# Reading the interface of a DUF1488 minibinder

The target is a DUF1488 domain-containing protein from Gammaproteobacteria. Its binding site combines a loop near the N-terminus with a helical stretch where acidic side chains surround a phenylalanine.

Target sequence: MNQSILFSDQVTWDEATGMVEFHAHQSGMLIVCLVSLEKLAQLAYQKEVSKQEAIPMFDSVRFDIEEIAEALIEDESFDEQGKIVIR

Starting minibinder, 63 residues: MSPRARNQYLVLRKFQARLARDPGRFAGAIRELAELQREILAERDLNELRRRLMDLRRRYGVQ

Every structure here is computed, and every binding outcome is inferred from those models rather than measured. Each mutant is compared with the reference, meaning the best design so far.

## 1. R50->K/R57->K

Is R50->K/R57->K a good idea or a bad idea for binding? A bad idea; predicted binding drops.

On binder helix 3, R50 hydrogen-bonds to the backbone of target I5 and forms salt bridges with E66 and E70, while R57 pairs with target D64 and E67. The lysine version finds no reliable pose. Lysine keeps the charge, so arginine's reach or hydrogen-bonding geometry probably matters at one or both positions.

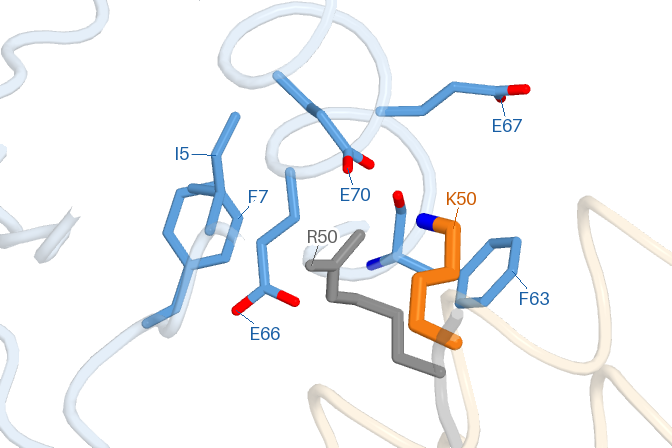
R50->K on the reference pose, with the old side chain gray, the new one orange, and target residues including I5, E66 and E70 blue. Only one of the repeated predictions is pictured each time, with dashes for its possible hydrogen bonds; only those that persist from model to model count as bonds in the text.

## 2. L46->P

Say we engineer L46->P into the binder: gain, loss, or no real change? A predicted gain, and this becomes the reference.

The leucine, in helix 3, has no steady target contact, and proline only grazes target D9. Meanwhile, binder R51 loses its salt bridge to target E70. Proline may help by restricting the local backbone, but the contacts don't explain the gain.

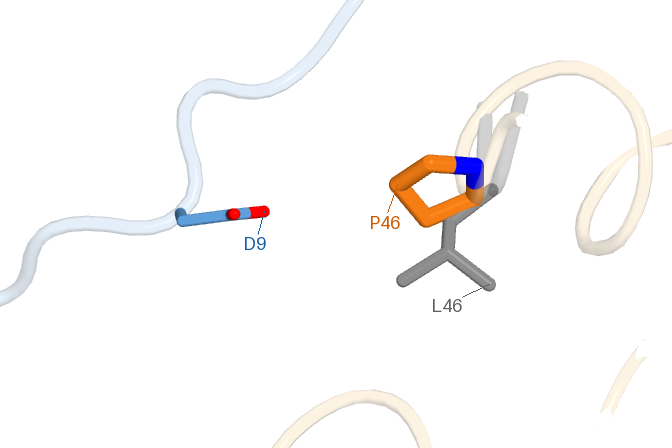
L46->P beside target D9.

## 3. R4->Q/N7->W

Is R4->Q/N7->W a weaker or stronger partner for the target? Much weaker, the models suggest.

On binder helix 1, R4 forms salt bridges with target D9 and E66, and N7 hydrogen-bonds to the backbone of target S60 and F63. The mutant has no convincing placement. Lost charge, tryptophan's bulk, or both could be responsible.

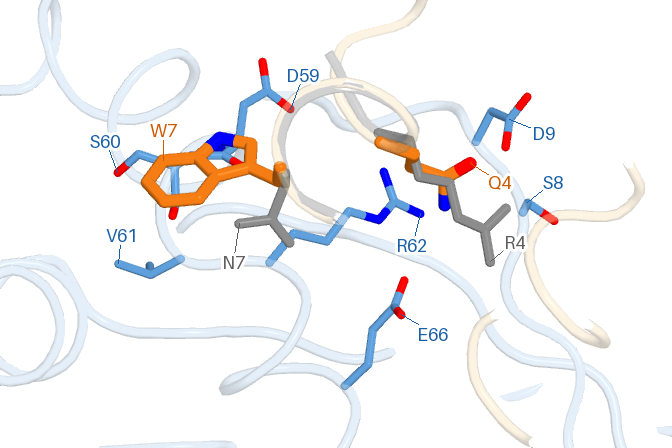
R4->Q/N7->W on the reference pose, near target D9, S60 and E66.

## 4. Q37->E

Does Q37->E weaken the interaction? No, the modelled interaction tightens greatly, and the replacement joins L46->P in the reference.

This position lies in binder helix 2, where neither glutamine nor glutamate makes a lasting contact with the target. The contacts offer no explanation, though an added negative charge might stabilize this arginine-rich binder.

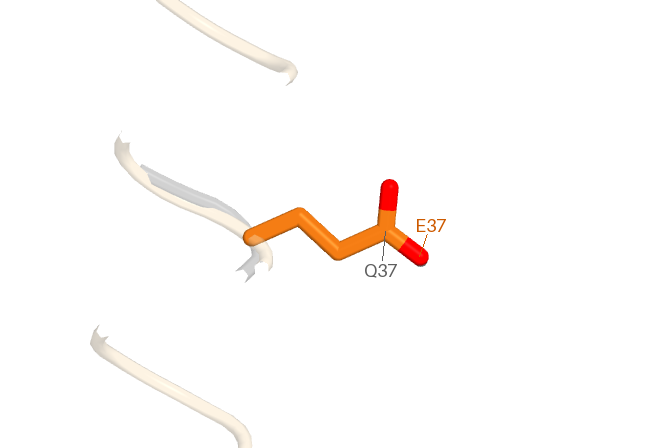
Q37->E, with no target residue close enough to draw.

## 5. P3->L/R4->P

How about P3->L/R4->P: good idea or bad? Bad; computed binding falls sharply.

In the reference, binder P3 rests against target D59, while R4 adds a hydrogen bond with the target's F7 backbone to its salt bridges. The mutant lacks a dependable pose. Proline at position 4 cannot supply those bonds and may distort helix 1, though the leucine could also contribute.

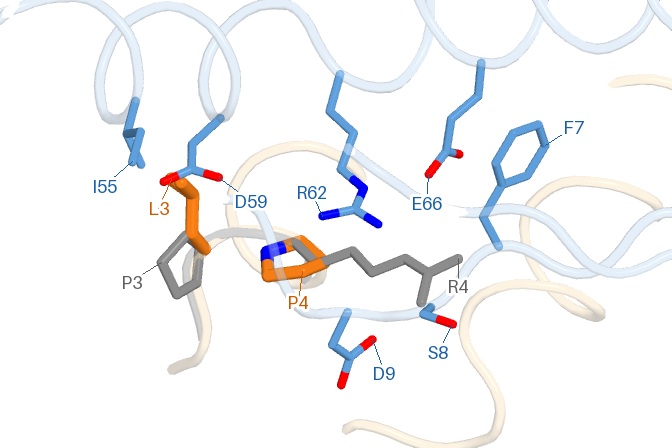
P3->L/R4->P on the reference pose, near target F7, D9, D59 and E66.

## 6. M54->F

Suppose we make M54->F: does binding gain, lose, or hold steady? A large loss is predicted.

Binder M54, in helix 3, nestles against target F63 and E67. With phenylalanine there, the docking becomes uncertain. A rigid ring presumably fits poorly where a flexible chain can adapt.

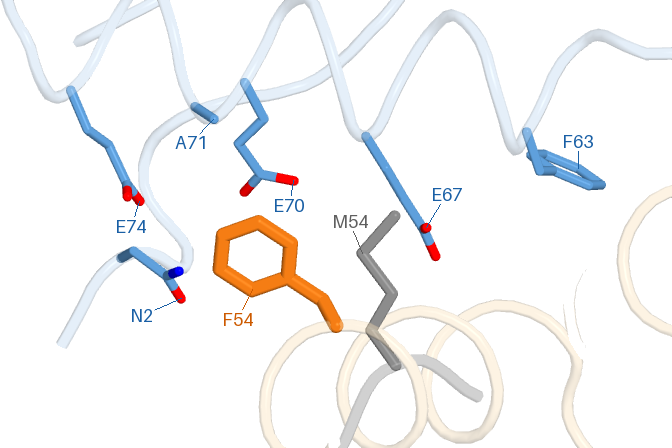
M54->F with target F63, E67, E70 and their neighbours.

## 7. R4->Y

Does R4->Y make a weaker or stronger partner? Far weaker, by prediction.

This mutant changes binder R4 alone, and no trustworthy pose emerges. Tyrosine can hydrogen-bond but cannot form salt bridges with target D9 and E66. Arginine seems to suit this spot even with the target's positive R62 alongside.

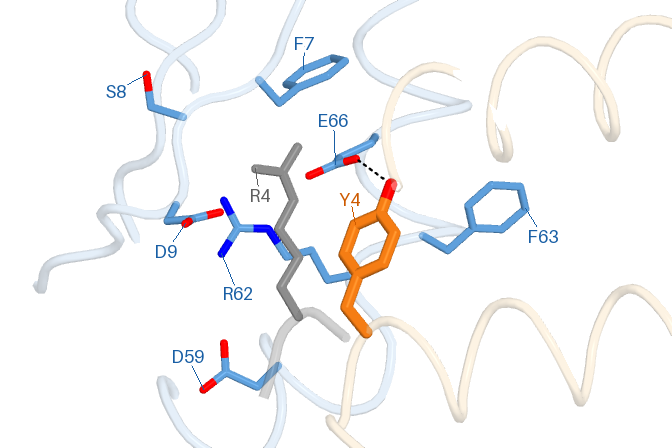
R4->Y among target F7, D9, R62 and E66.

## 8. R57->W

Does R57->W loosen the binder's hold? Yes, the predicted interaction is much weaker.

In the reference, binder R57 lies against target F63 and pairs with E67. The tryptophan version has no settled position. Its broad, neutral ring may be too bulky here, and it offers no charge to complement the acidic surroundings.

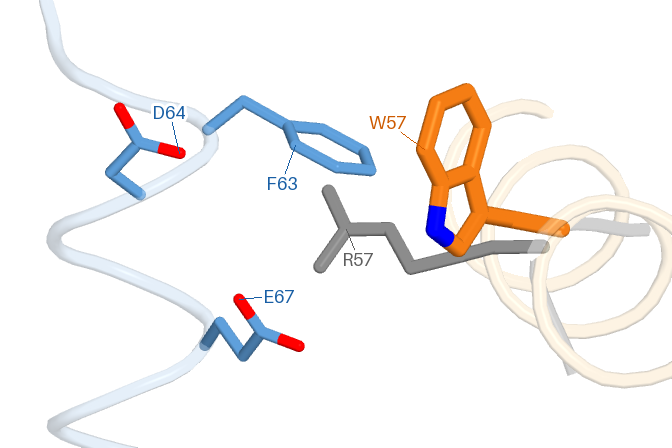
R57->W on the reference pose, beside target F63, D64 and E67.

## 9. L10->E/L19->A

Is L10->E/L19->A a good move or a bad one? A good one; predicted affinity rises, and both replacements enter the reference.

Neither helix 1 position touches the target consistently, before or after, and binder R57 loses its salt bridge to target E67. The benefit may come through the binder's own fold or charge, and it cannot be assigned to either replacement.

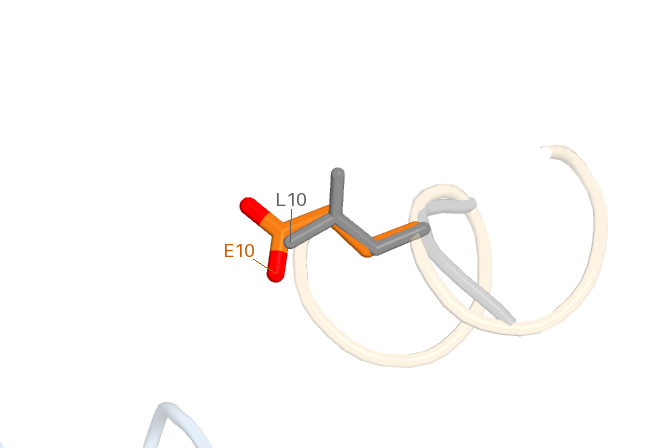
L10->E, with no target residue near enough to show.

## 10. N47->S/R58->M

Say we introduce N47->S/R58->M: gain, loss, or neither? A steep loss in computed binding.

Both positions are in binder helix 3. N47 leans on target L6 and hydrogen-bonds to the F7 backbone, whereas R58 has no regular target partner. The mutant cannot be placed reliably. Serine may be too short to reach the loop, although its effect is not isolated.

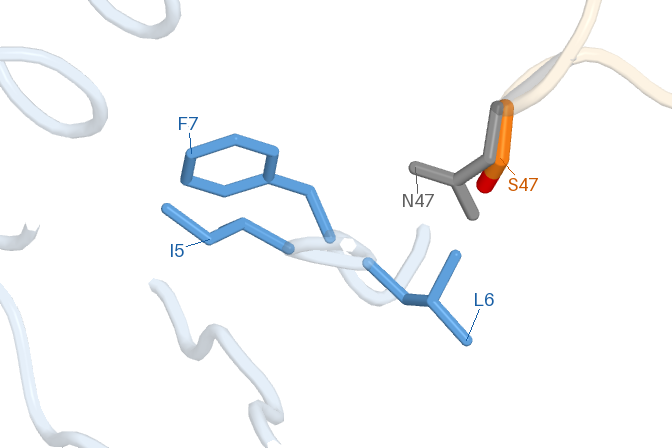
N47->S on the reference pose, beside target I5, L6 and F7.

## 11. E10->D/N47->E

Is the E10->D/N47->E mutant a weaker or stronger partner? Much weaker in the models.

Binder position 10 still makes no steady contact. The binder adopts a different pose, with E47 near the like-charged target D59 instead of bonded to F7. Glutamate lacks asparagine's hydrogen-bond donor, a plausible cause, but the aspartate may share the blame.

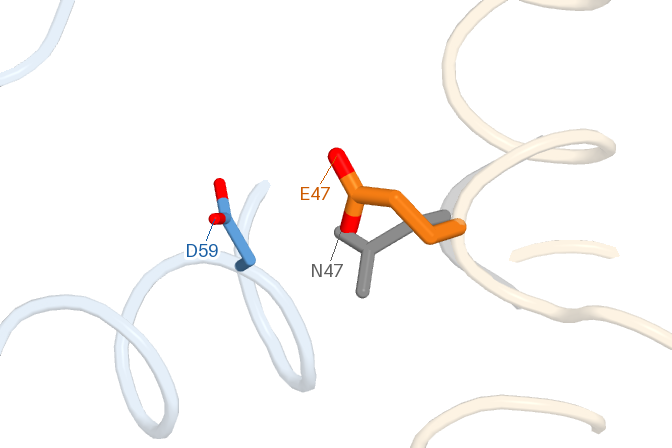
N47->E near target D59, with the old binder laid onto the new pose.

## 12. R51->L/R57->E

Does R51->L/R57->E weaken the interaction? Yes, it is predicted to weaken severely.

In the reference, R51 on binder helix 3 only brushes target S4, I5 and L6, and R57 sits against target F63. The mutant yields no clear pose. Glutamate may be repelled by target D64 and E67, though losing R51 could matter too.

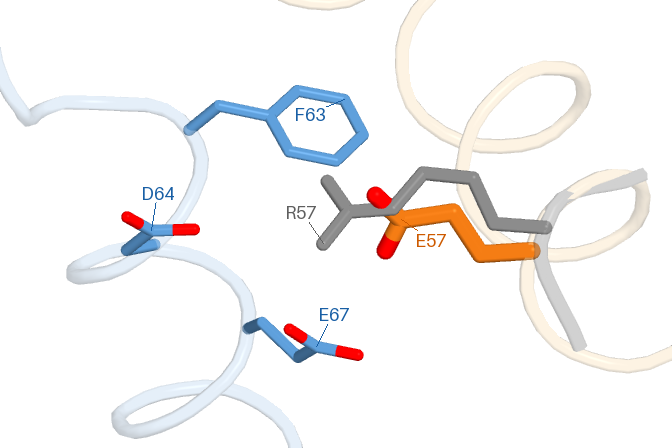
R57->E on the reference pose, near target F63, D64 and E67.

## 13. P3->R/R50->D

And P3->R/R50->D: good or bad for binding? Bad; expected affinity plunges.

Binder P3 normally meets target D59, while R50 lies across target F7, F63 and E66, linking loop and helix. No credible pose remains. Aspartate is short and would face acidic E66 and E70, but either replacement might cause the drop.

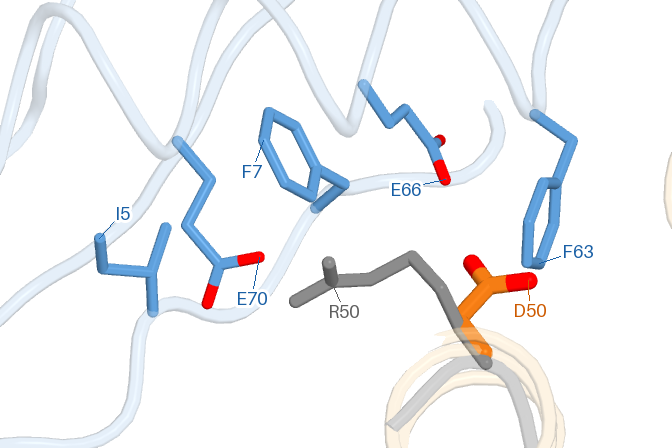
R50->D on the reference pose, with target I5, F7, F63, E66 and E70.

## 14. N47->M

If we build in N47->M, is that a gain, a loss, or no real change? A large predicted loss.

Changing binder N47 alone leaves the pose unresolved. Methionine could in principle cover target L6, but it cannot donate a hydrogen bond to the F7 backbone. Together with the serine and glutamate mutants, this suggests a need for a compact amide.

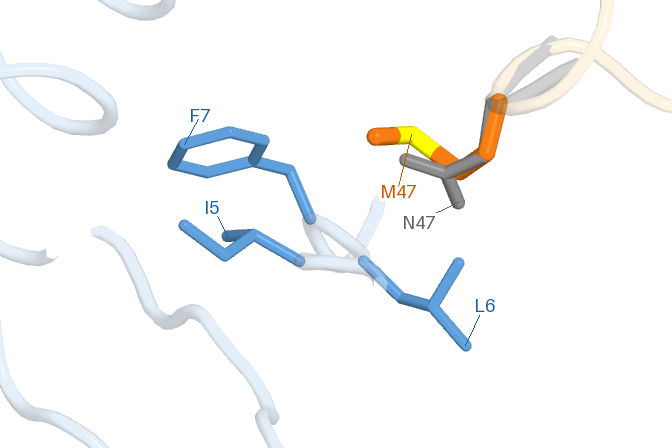
N47->M on the reference pose, next to target I5, L6 and F7.

## 15. N7->R/M54->T

Is N7->R/M54->T a weaker or stronger partner? Far weaker, the calculations indicate.

Binder R7 keeps the hydrogen bond to target S60 and adds a salt bridge with D64, but loses the bond to the F63 backbone. Binder T54 hydrogen-bonds to target E67 and gives up F63.

Elsewhere, binder Q8 picks up target F63, R51 bonds to target I5, and R57 regains target E67 while leaving F63. Binder R50 loses its hold on target I5 and F7. The new contacts apparently cannot make up for those they displace.

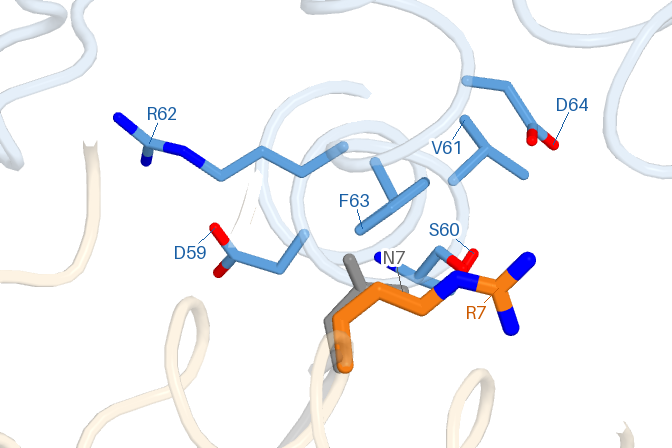
N7->R with target S60, F63, D64 and their neighbours.

## 16. P3->R

Does P3->R on its own weaken the interaction? Yes, modelled binding weakens drastically.

Arginine might seem a natural partner for target D59, which binder P3 touches, yet the mutant finds no convincing pose. Proline's compact ring may be needed for a close fit or to shape the start of helix 1.

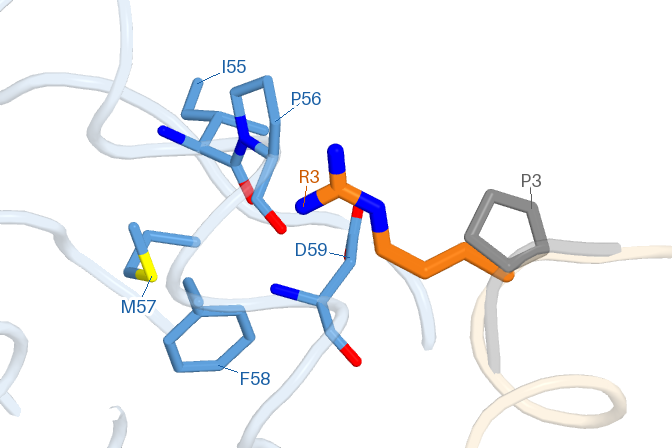
P3->R on the reference pose, near target I55 through D59.

## 17. R50->E

Is R50->E a good idea or a bad one? A bad one; predicted binding drops steeply.

Binder R50 pairs with target E66 and E70, and reversing its charge leaves no reliable docking. Repulsion is a likely factor, and glutamate also cannot donate the hydrogen bond to the target's I5 backbone.

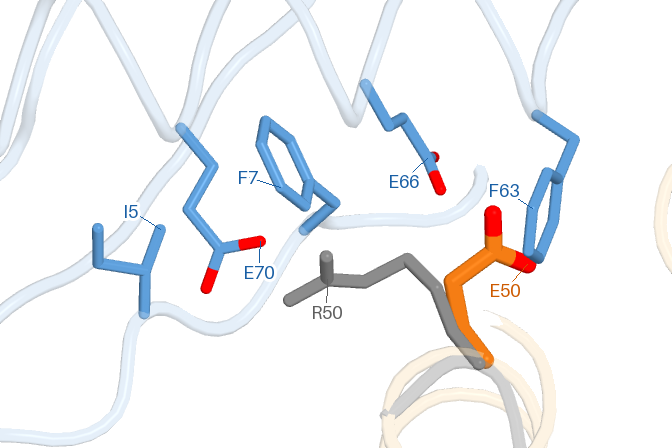
R50->E on the reference pose, near target I5, E66 and E70.

## What this target wants

The best design of the series carries L10->E/L19->A/Q37->E/L46->P and is predicted to bind far better than the start, with a confidently modelled interface.

Final sequence: MSPRARNQYEVLRKFQARAARDPGRFAGAIRELAELEREILAERDPNELRRRLMDLRRRYGVQ

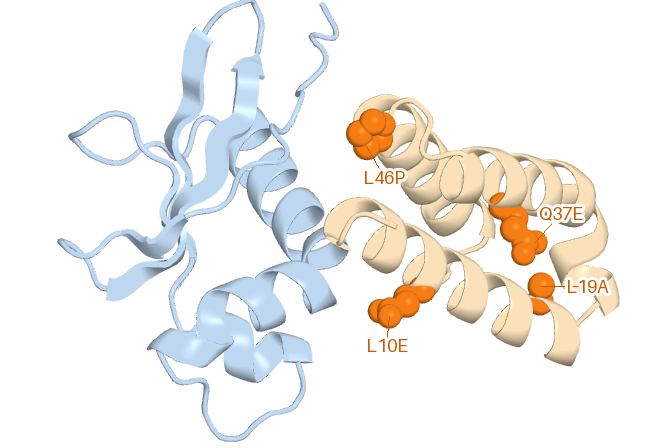
The final complex, with the target pale blue, the binder pale orange, and side chains that differ from the start as orange spheres.

The predictions favor arginines at binder positions 4 and 50, which engage the target's loop backbone and its acidic D9, E66 and E70. They favor asparagines at 7 and 47 for hydrogen bonds to the target backbone, and a compact proline at 3 against target D59. Binder V11, L53, M54 and R57 surround target F63, with flexible methionine preferred over phenylalanine at 54.

The models argue against aromatic rings at binder positions 4, 54 and 57, arginine at 3, negative charge at 50, and losing the amide at 47. Every predicted improvement comes from positions with little or no target contact, so the favored approach is to preserve the interface side chains and vary the scaffold around them.